A tryptophan on one of the target's helices, with two tyrosines in nearby loops, gives this site its aromatic character. The target is a bacterial YHS domain-containing protein, and the binder is a 69-residue minibinder that meets it with two helices. All structures and effects here come from comparing computed models, with nothing measured.

Target: MQTLSLLAATLAVGHIQAKDPVEAVNKDGKGLALKGYDPVAYFTQSKPVPGDPKITVDWSGAKWQFSSEQNRDQFKADPEKFAPQFGGYCAWAVSEGYTADADPQAWKVVDGKLYVNYNKGVQKKWEADQPQRVEKAAKNWPGLHK

Starting binder: QEEEMSEEEKQERRRVLRFMLMIAMRKIRRAMRKLERNKGGEGEQREEEIMELMQAMEEYMSIMRKLLQ

Folding the sequences together gives this model.
């Protein structure tokens, strides 16, 4: 444990010095955007809904899963309408000028745009200052991704 | 461009960053436990577990960088 932590710190120092842009879409080790949650369902059902691994679209370098063929077809027709803002990285983190993972359970649709955050606690902080946080994140995001 | 933030806003920002750092560390520990439990695991599953650890470490360091600024 301590040996692995020391190695992790050494690798992380290298990453800090060579700050590389992230992928345009946040994806897990399986290549799944939004941890496999259906991005369209947030708009149509107002809740996080897991997607079906058999109902997918590849878009922007990630695999997207859907809870229905209808939702998949909606996404295919206009992916940017339904994809989470800022690549599906934590919106609060992007507003601070870095990227972090996001929890599909920590979400909000504002003015027709989906945002996700690190967890529900960070989501609450983001909501307290949401207009300013969105503005800062929009300014930061182009410089953070490939 | 330097933002003008009140001291209360700066303190709240640091509290959120420290909270995320603590969770990122828990993610690292969890990912390491998975790797230890799954010794000799299949290549694809093993690769996913390594990616999980690497992503958690990168997240931890990104937060640390913001805290050190």
């Amino acid at each position: 444990m301590q040996t692995l932590s020391l190695l992790a710190a050494t690798l992380a120092v290298g990453h800090i010095q060579a700050k590389d842009p992230v992928e345009a879409v946040n994806k897990d080790g399986k290549g799944l955007a939004l941890k496999g949650y259906d991005p369209v369902a947030y708009f149509t059902q107002s809740k996080p809904v897991p997607g079906d691994p058999k109902i997918t679209v590849d878009w922007s370098g990630a695999k997207w899963q859907f809870s229905s063929e209808q939702n998949r077809d909606q996404f295919k027709a206009d992916p940017e309408k339904f994809a989470p803002q800022f690549g599906g990285y934590c919106a609060w983190a992007v507003s601070e000028g870095y990227t972090a993972d996001a929890d599909p359970q920590a979400w909000k649709v504002v003015d027709g745009k989906l945002y996700v955050n690190y967890n529900k606690g960070v989501q609450k902080k983001w909501e307290a200052d949401q207009p300013q946080r969105v503005e800062k994140a929009a300014k930061n995001w182009p410089g953070l991704h490939k | 461009q330097e933002e003008e933030m009140s001291e209360e806003e700066k303190q709240e920002r640091r509290r959120v960053l420290r909270f995320m750092l603590m969770i990122a560390m828990r993610k690292i520990r969890r990912a390491m436990r998975k790797l230890e439990r799954n010794k000799g695991g299949e290549g694809e599953q093993r690769e996913e577990e390594i990616m999980e650890l690497m992503q958690a470490m990168e997240e931890y360091m990104s937060i640390m960088r913001k805290l050190l600024q």

The binder's first helix lies across the target's Trp92, Tyr98 and Tyr118, while its second reaches the loop around Gly29. Each mutant is compared with the baseline, the best design so far. Substituted residues always belong to the binder.

## Met51→Asn

Met51, on the second helix, rests against the target's Gly29. Once Met51→Asn is introduced, the binder is predicted to bind more weakly. Asn51 makes no lasting contact, probably because it is too short and polar to cover the backbone that a glycine leaves exposed.

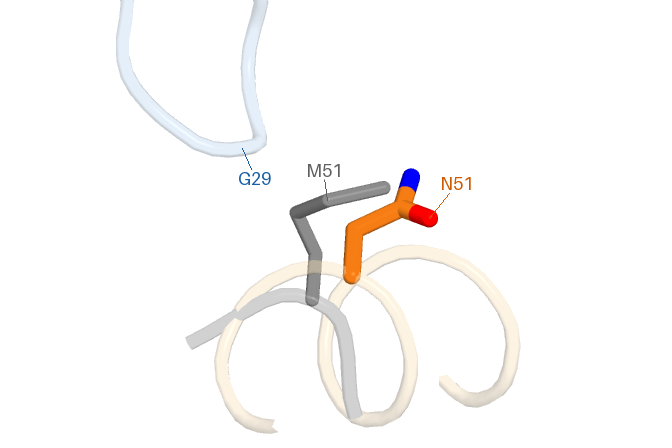
Met51→Asn beside the target's Gly29, with the old side chain gray, the new one orange and target residues blue. These views use one predicted model apiece and draw its polar contacts as dashes; a bond that most other predictions lack is treated as absent in the text.

## Ala24→Glu

Ala24, on the first helix, hydrogen-bonds through its backbone to the target's Tyr118. Predicted binding after Ala24→Glu is much weaker. Glu24 also hydrogen-bonds to Tyr118, but the binder's Leu17 and Met20 leave Trp92, and its Lys27 loses a salt bridge to Asp101. A long, charged side chain here apparently unseats the helix.

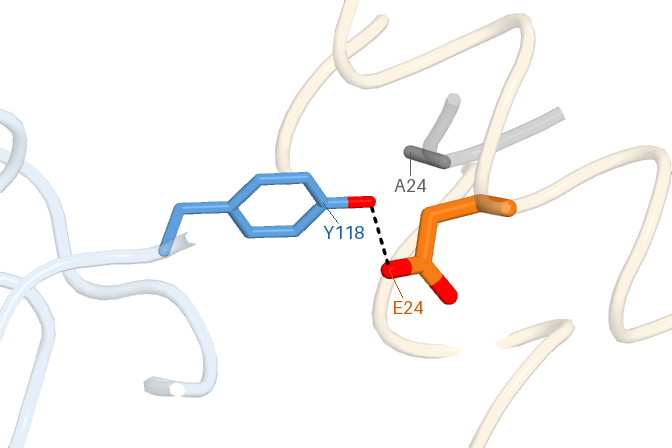
Ala24→Glu beside the target's Tyr118.

## Gln55→Lys

Gln55, on the second helix, hydrogen-bonds to the backbone of the target's Lys27. Benchmarked against the baseline, Gln55→Lys ranks higher for predicted binding. Lys55 keeps that bond and adds one to Asn26, so its longer reach seems to secure the loop at a second point. This mutant becomes the baseline.

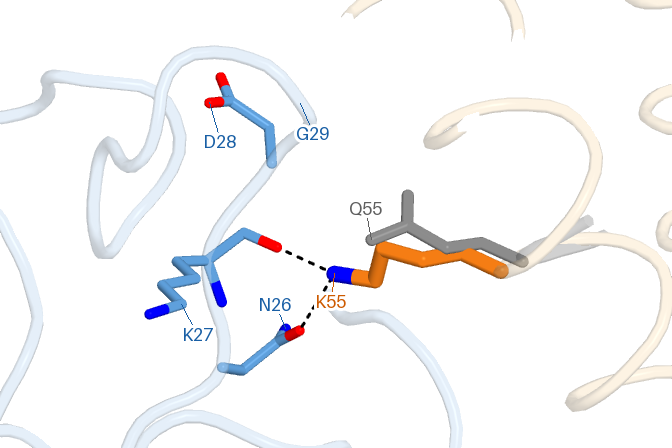
Gln55→Lys beside the target's Asn26, Lys27, Asp28 and Gly29.

## Met54→Gln

Consider Met54→Gln, at a second-helix position with no stable target contact. It hurts predicted binding. Gln54 makes no contact either, but the binder's Phe19 and Met20 lose touch with the target's Val122. The methionine may help hold the binder's helices in register.

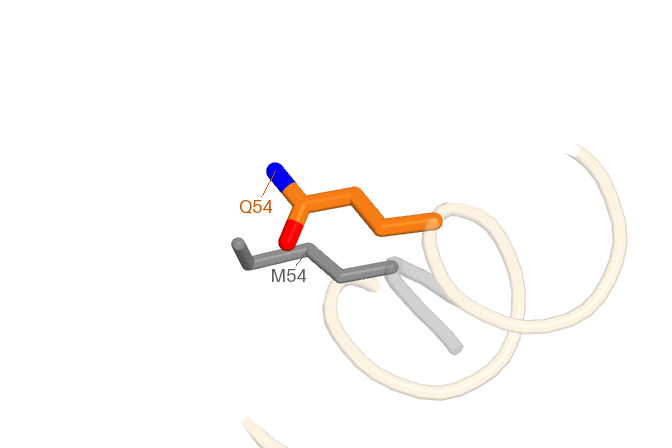
Met54→Gln, with no target residue close enough to draw.

## Val16→Ala, Glu48→Leu and Met51→Phe

On the first helix, Val16 lies against the target's Trp92 and Lys125. On the second, Glu48 touches Gly29 and Lys30, and Met51 touches Gly29. This mutant should bind far less tightly than the baseline, according to the model. The binder docks differently, with Ala16 against Gly121 and Val122, and neither Leu48 nor Phe51 engaged. Loosening both helices together may be responsible.

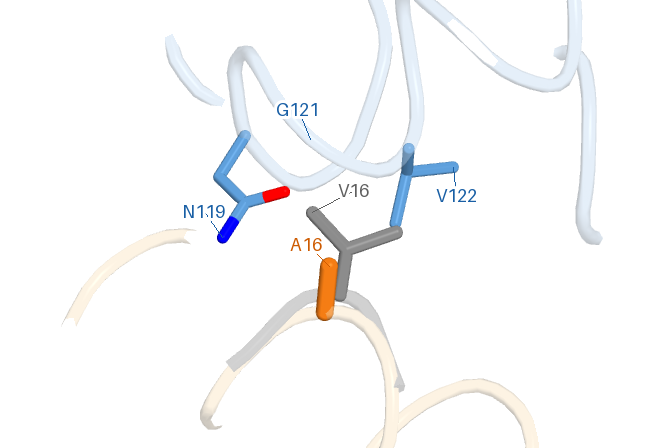
Val16→Ala near the target's Asn119, Gly121 and Val122, with the designs superposed.

## Gln45→Val

Gln45, on the second helix, has no consistent partner on the target. It seems from the prediction that Gln45→Val binds less strongly than the baseline. Val45 has no partner either, and the binder's Arg65 gains a contact with the target's Gln17. These contacts do not explain the decline.

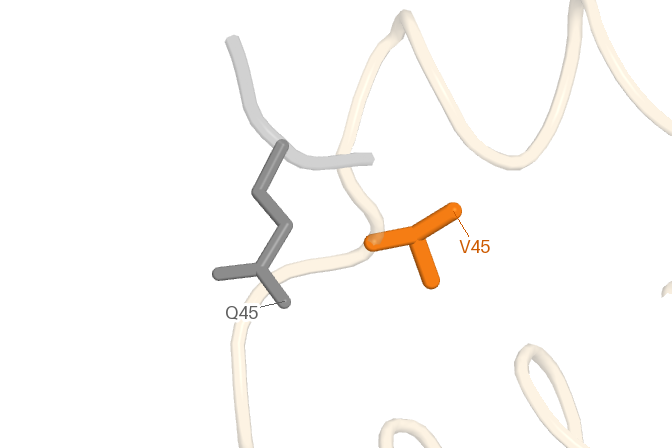
Gln45→Val in superposed designs, with no target residue close enough to draw.

## Met32→Thr

Met32, on the first helix, touches Thr3 near the target's N-terminus. With Met32→Thr, the binder is predicted to be neither tighter nor weaker. The contact disappears, suggesting that it contributes little, and the baseline keeps Met32.

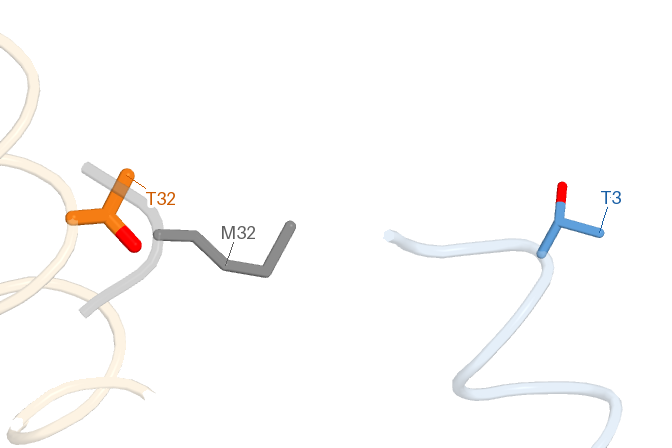
Met32→Thr beside the target's Thr3.

## Glu12→Thr

Glu12, on the first helix, lies against the target's Lys125 and forms a salt bridge with it. Computed binding after Glu12→Thr is weaker. Thr12 makes no lasting contact, presumably because it has neither the length nor the negative charge to hold the lysine.

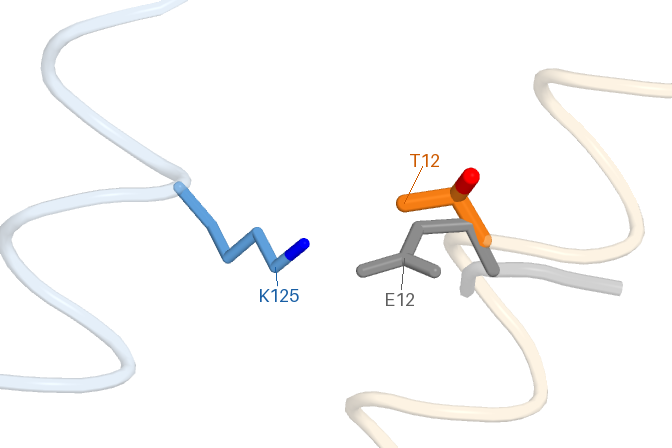
Glu12→Thr beside the target's Lys125.

## Ile23→Met

Ile23, on the first helix, leans on the target's Tyr118. Against the baseline, Ile23→Met ranks about equally for predicted binding and is not kept. Met23 still meets the ring, the binder's Phe19 trades Val122 for Tyr118, and its Glu59 loses both packing and a hydrogen bond with Tyr118. Either hydrophobic side chain seems to serve, with the neighbors adjusting.

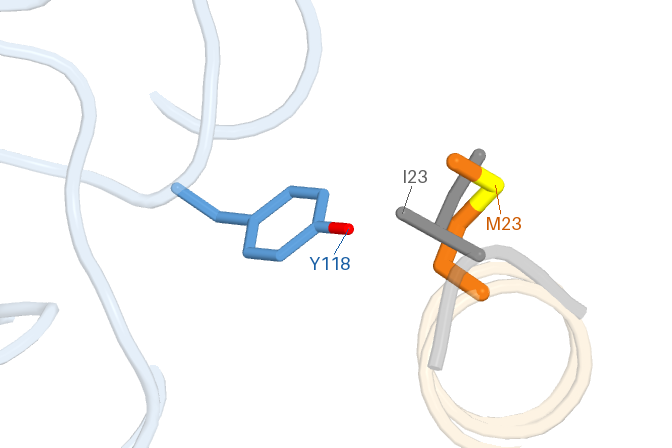
Ile23→Met beside the target's Tyr118.

## Phe19→Thr, Lys27→Val and Glu59→Ile

On the first helix, Phe19 covers the target's Asn119 and Val122, and the binder's Lys27 pairs with Asp101. On the second, Glu59 touches Ala100 and Tyr118 and hydrogen-bonds to Tyr118 and the Asp101 backbone. Changing all three badly hurts predicted binding. The model cannot place this mutant reliably, so its contacts are unknown. Removing a ring and two charged groups together plausibly leaves too little grip.

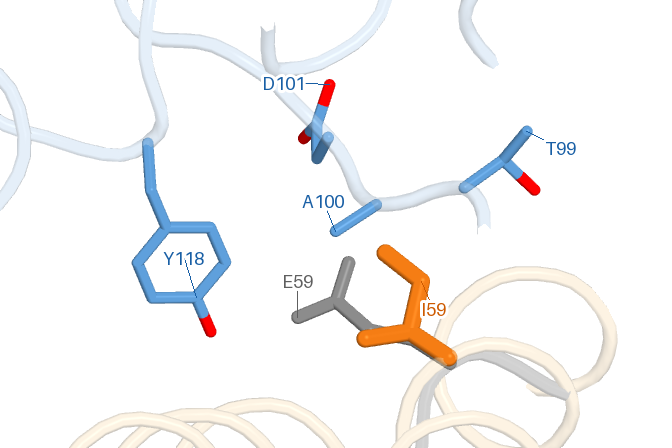
Glu59→Ile near the target's Thr99, Ala100, Asp101 and Tyr118, with the designs superposed.

## Met57→Lys, Glu59→Arg and Arg65→Gln

All three sit on the second helix. Met57 has no stable target contact, Glu59 engages Ala100, Asp101 and Tyr118, and Arg65 grazes the target's Gly14 and Lys19. The mutant is expected to bind much less tightly than the baseline. The binder settles elsewhere, with Arg59 just brushing Gln17 and the other two making no lasting contact. Losing Glu59's hydrogen bonds is a plausible cause, although it is not isolated here.

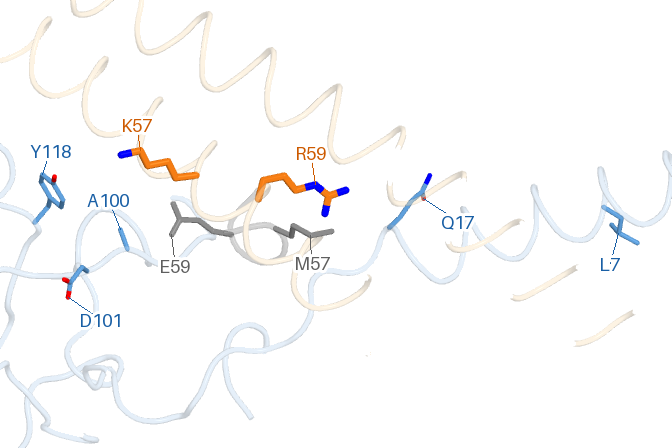
Glu59→Arg and Met57→Lys with the target's Leu7, Gln17, Ala100, Asp101 and Tyr118.

## Arg29→Tyr

Arg29, on the first helix, makes no regular contact with the target. Arg29→Tyr appears in the model to bind about as strongly as the baseline, and is not kept. Tyr29 finds no partner either, so the position probably lies outside the working interface.

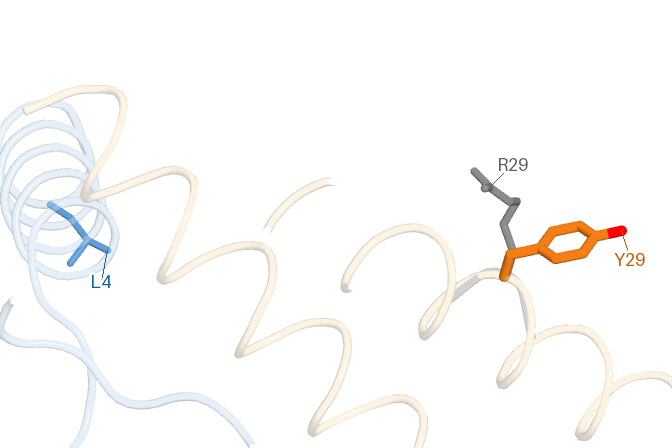
Arg29→Tyr near the target's Leu4.

## Arg13→Trp, Ile28→Asp and Glu48→Tyr

On the first helix, Arg13 touches the target's Trp92 and forms a salt bridge with Glu96, while Ile28 grazes Leu7. Glu48, on the second, meets Gly29 and Lys30. Once these substitutions are introduced, predicted binding becomes far weaker. No dependable binding arrangement emerges. Tryptophan cannot replace the salt bridge, but any of the three changes could contribute.

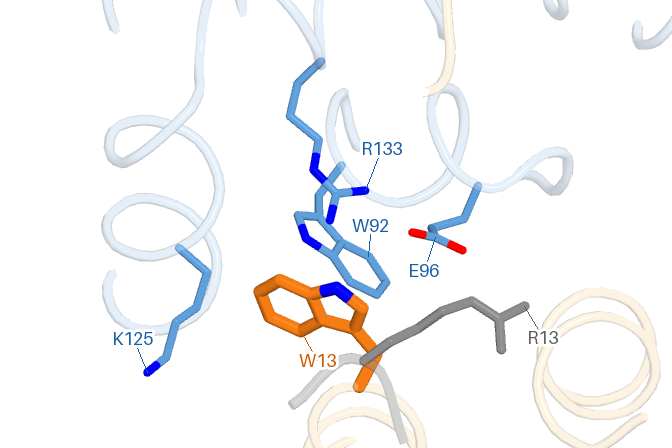
Arg13→Trp near the target's Trp92, Glu96, Lys125 and Arg133, with the designs superposed.

## Phe19→Tyr

Phe19, on the first helix, lies against the target's Asn119 and Val122. Modelled binding after Phe19→Tyr is stronger. Tyr19 preserves both contacts and adds a hydrogen bond to Asn119. The gain likely comes from offering a hydroxyl to a polar neighbor without giving up the ring. Tyr19 joins Lys55 in the baseline.

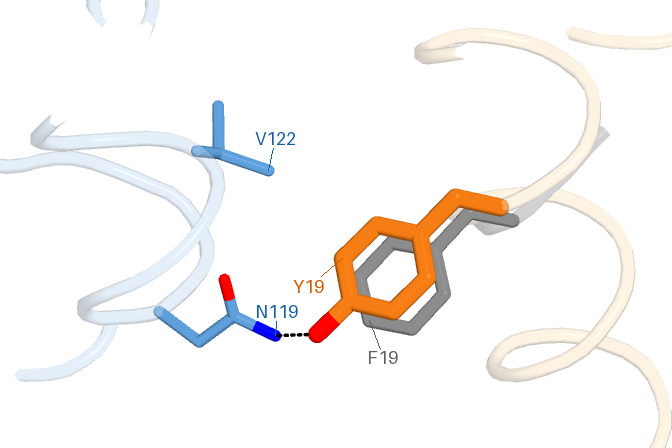
Phe19→Tyr beside the target's Asn119 and Val122.

## Glu58→Arg, Met61→Arg and Lys66→Thr

Along the second helix, Glu58 grazes the target's Lys19 and Met61 touches Leu11. Lys66 lies against Gly97 and Tyr98 and hydrogen-bonds to the Glu96 backbone. Compared with the baseline, this mutant ranks higher for predicted binding, and all three substitutions are carried forward.

Arg58 rests on the target's Asp20 and hydrogen-bonds to its backbone, while Arg61 forms a salt bridge with it. Thr66 retains only the Tyr98 contact, and the binder's Arg65 no longer sits near the like-charged Lys19. Better charge matching is a likely explanation, though no single substitution can be credited.

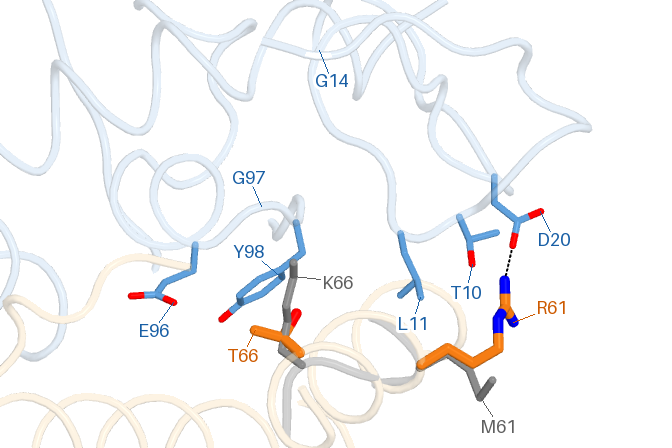
Lys66→Thr and Met61→Arg with target residues including Leu11, Asp20, Glu96 and Tyr98.

## Val16→Tyr, Arg61→Asn and Thr66→His

Val16 sits against the target's Trp92 and Lys125, Arg61 pairs with Asp20, and Thr66 touches Tyr98. Together, these substitutions sharply reduce predicted binding. The binder shifts, bringing Tyr16 against Val122 and Lys125 and Asn61 against Ala12 and Val13. His66 touches Tyr98 and Glu96, hydrogen-bonding to the latter's backbone.

The binder's Lys27 regains Asp101, but its Leu17 leaves Trp92 and its Tyr19 stops packing against Asn119 and Val122. Extra bulk at position 16 and the lost Asp20 salt bridge may both matter.

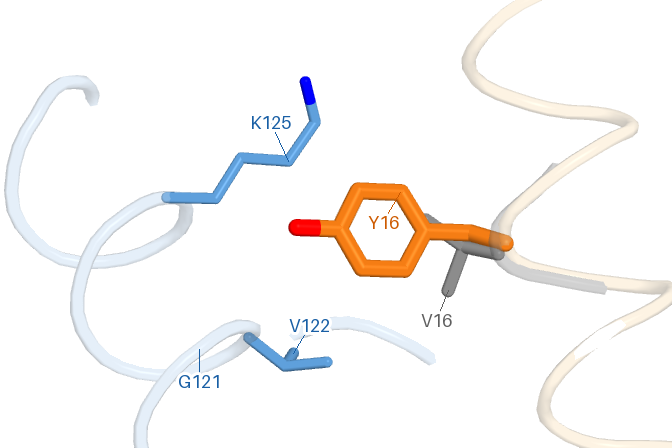
Val16→Tyr near the target's Gly121, Val122 and Lys125, with the designs superposed.

## Ala24→Ser, Ile28→Val and Gln45→Val

In this baseline, Ala24 only brushes the target's Tyr118, and Ile28 and Gln45 have no regular partners. The mutant should bind about as well as the baseline, by prediction, and is not kept. Ser24 brushes Tyr118 too, and neither valine engages the target. Small serine seems to fit where glutamate does not. The contacts do not explain why Gln45→Val costs something alone earlier but shows no net cost here.

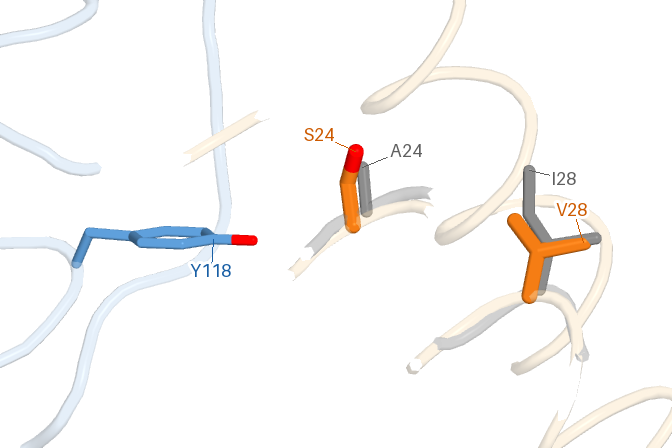
Ala24→Ser and Ile28→Val with the target's Tyr118.

## What this target wants

The best design carries Phe19→Tyr, Gln55→Lys, Glu58→Arg, Met61→Arg and Lys66→Thr. It is predicted to bind far better than the starting binder, with a confidently modelled interface.

Final binder: QEEEMSEEEKQERRRVLRYMLMIAMRKIRRAMRKLERNKGGEGEQREEEIMELMKAMREYRSIMRTLLQ

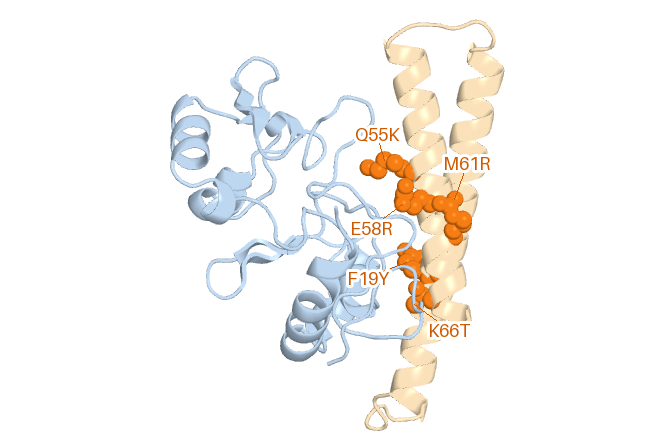
The final complex, with the target pale blue, the binder pale orange and the side chains that differ from the start as orange spheres.

The predictions favor a hydrophobic center, with the binder's Val16, Leu17, Met20 and Ile23 spread over the target's Trp92, Tyr98 and Tyr118. Position 23 also accepts methionine, and position 19 does best with tyrosine, which packs and hydrogen-bonds at Asn119.

Around that center, they favor long side chains with matched partners: the binder's Glu12 for Lys125, Lys55 for Asn26 and the Lys27 backbone, and Met51 over Gly29. Evidence from combined substitutions also supports Arg13 for Glu96, Glu59 for Tyr118 and the Asp101 backbone, and Arg58 and Arg61 for Asp20.

They disfavor a long, acidic side chain at binder position 24, short polar residues at 12 or 51, and glutamine in place of Met54, even though that residue has no stable target contact. Both mutants that resize Val16 also fare poorly, though each carries other changes.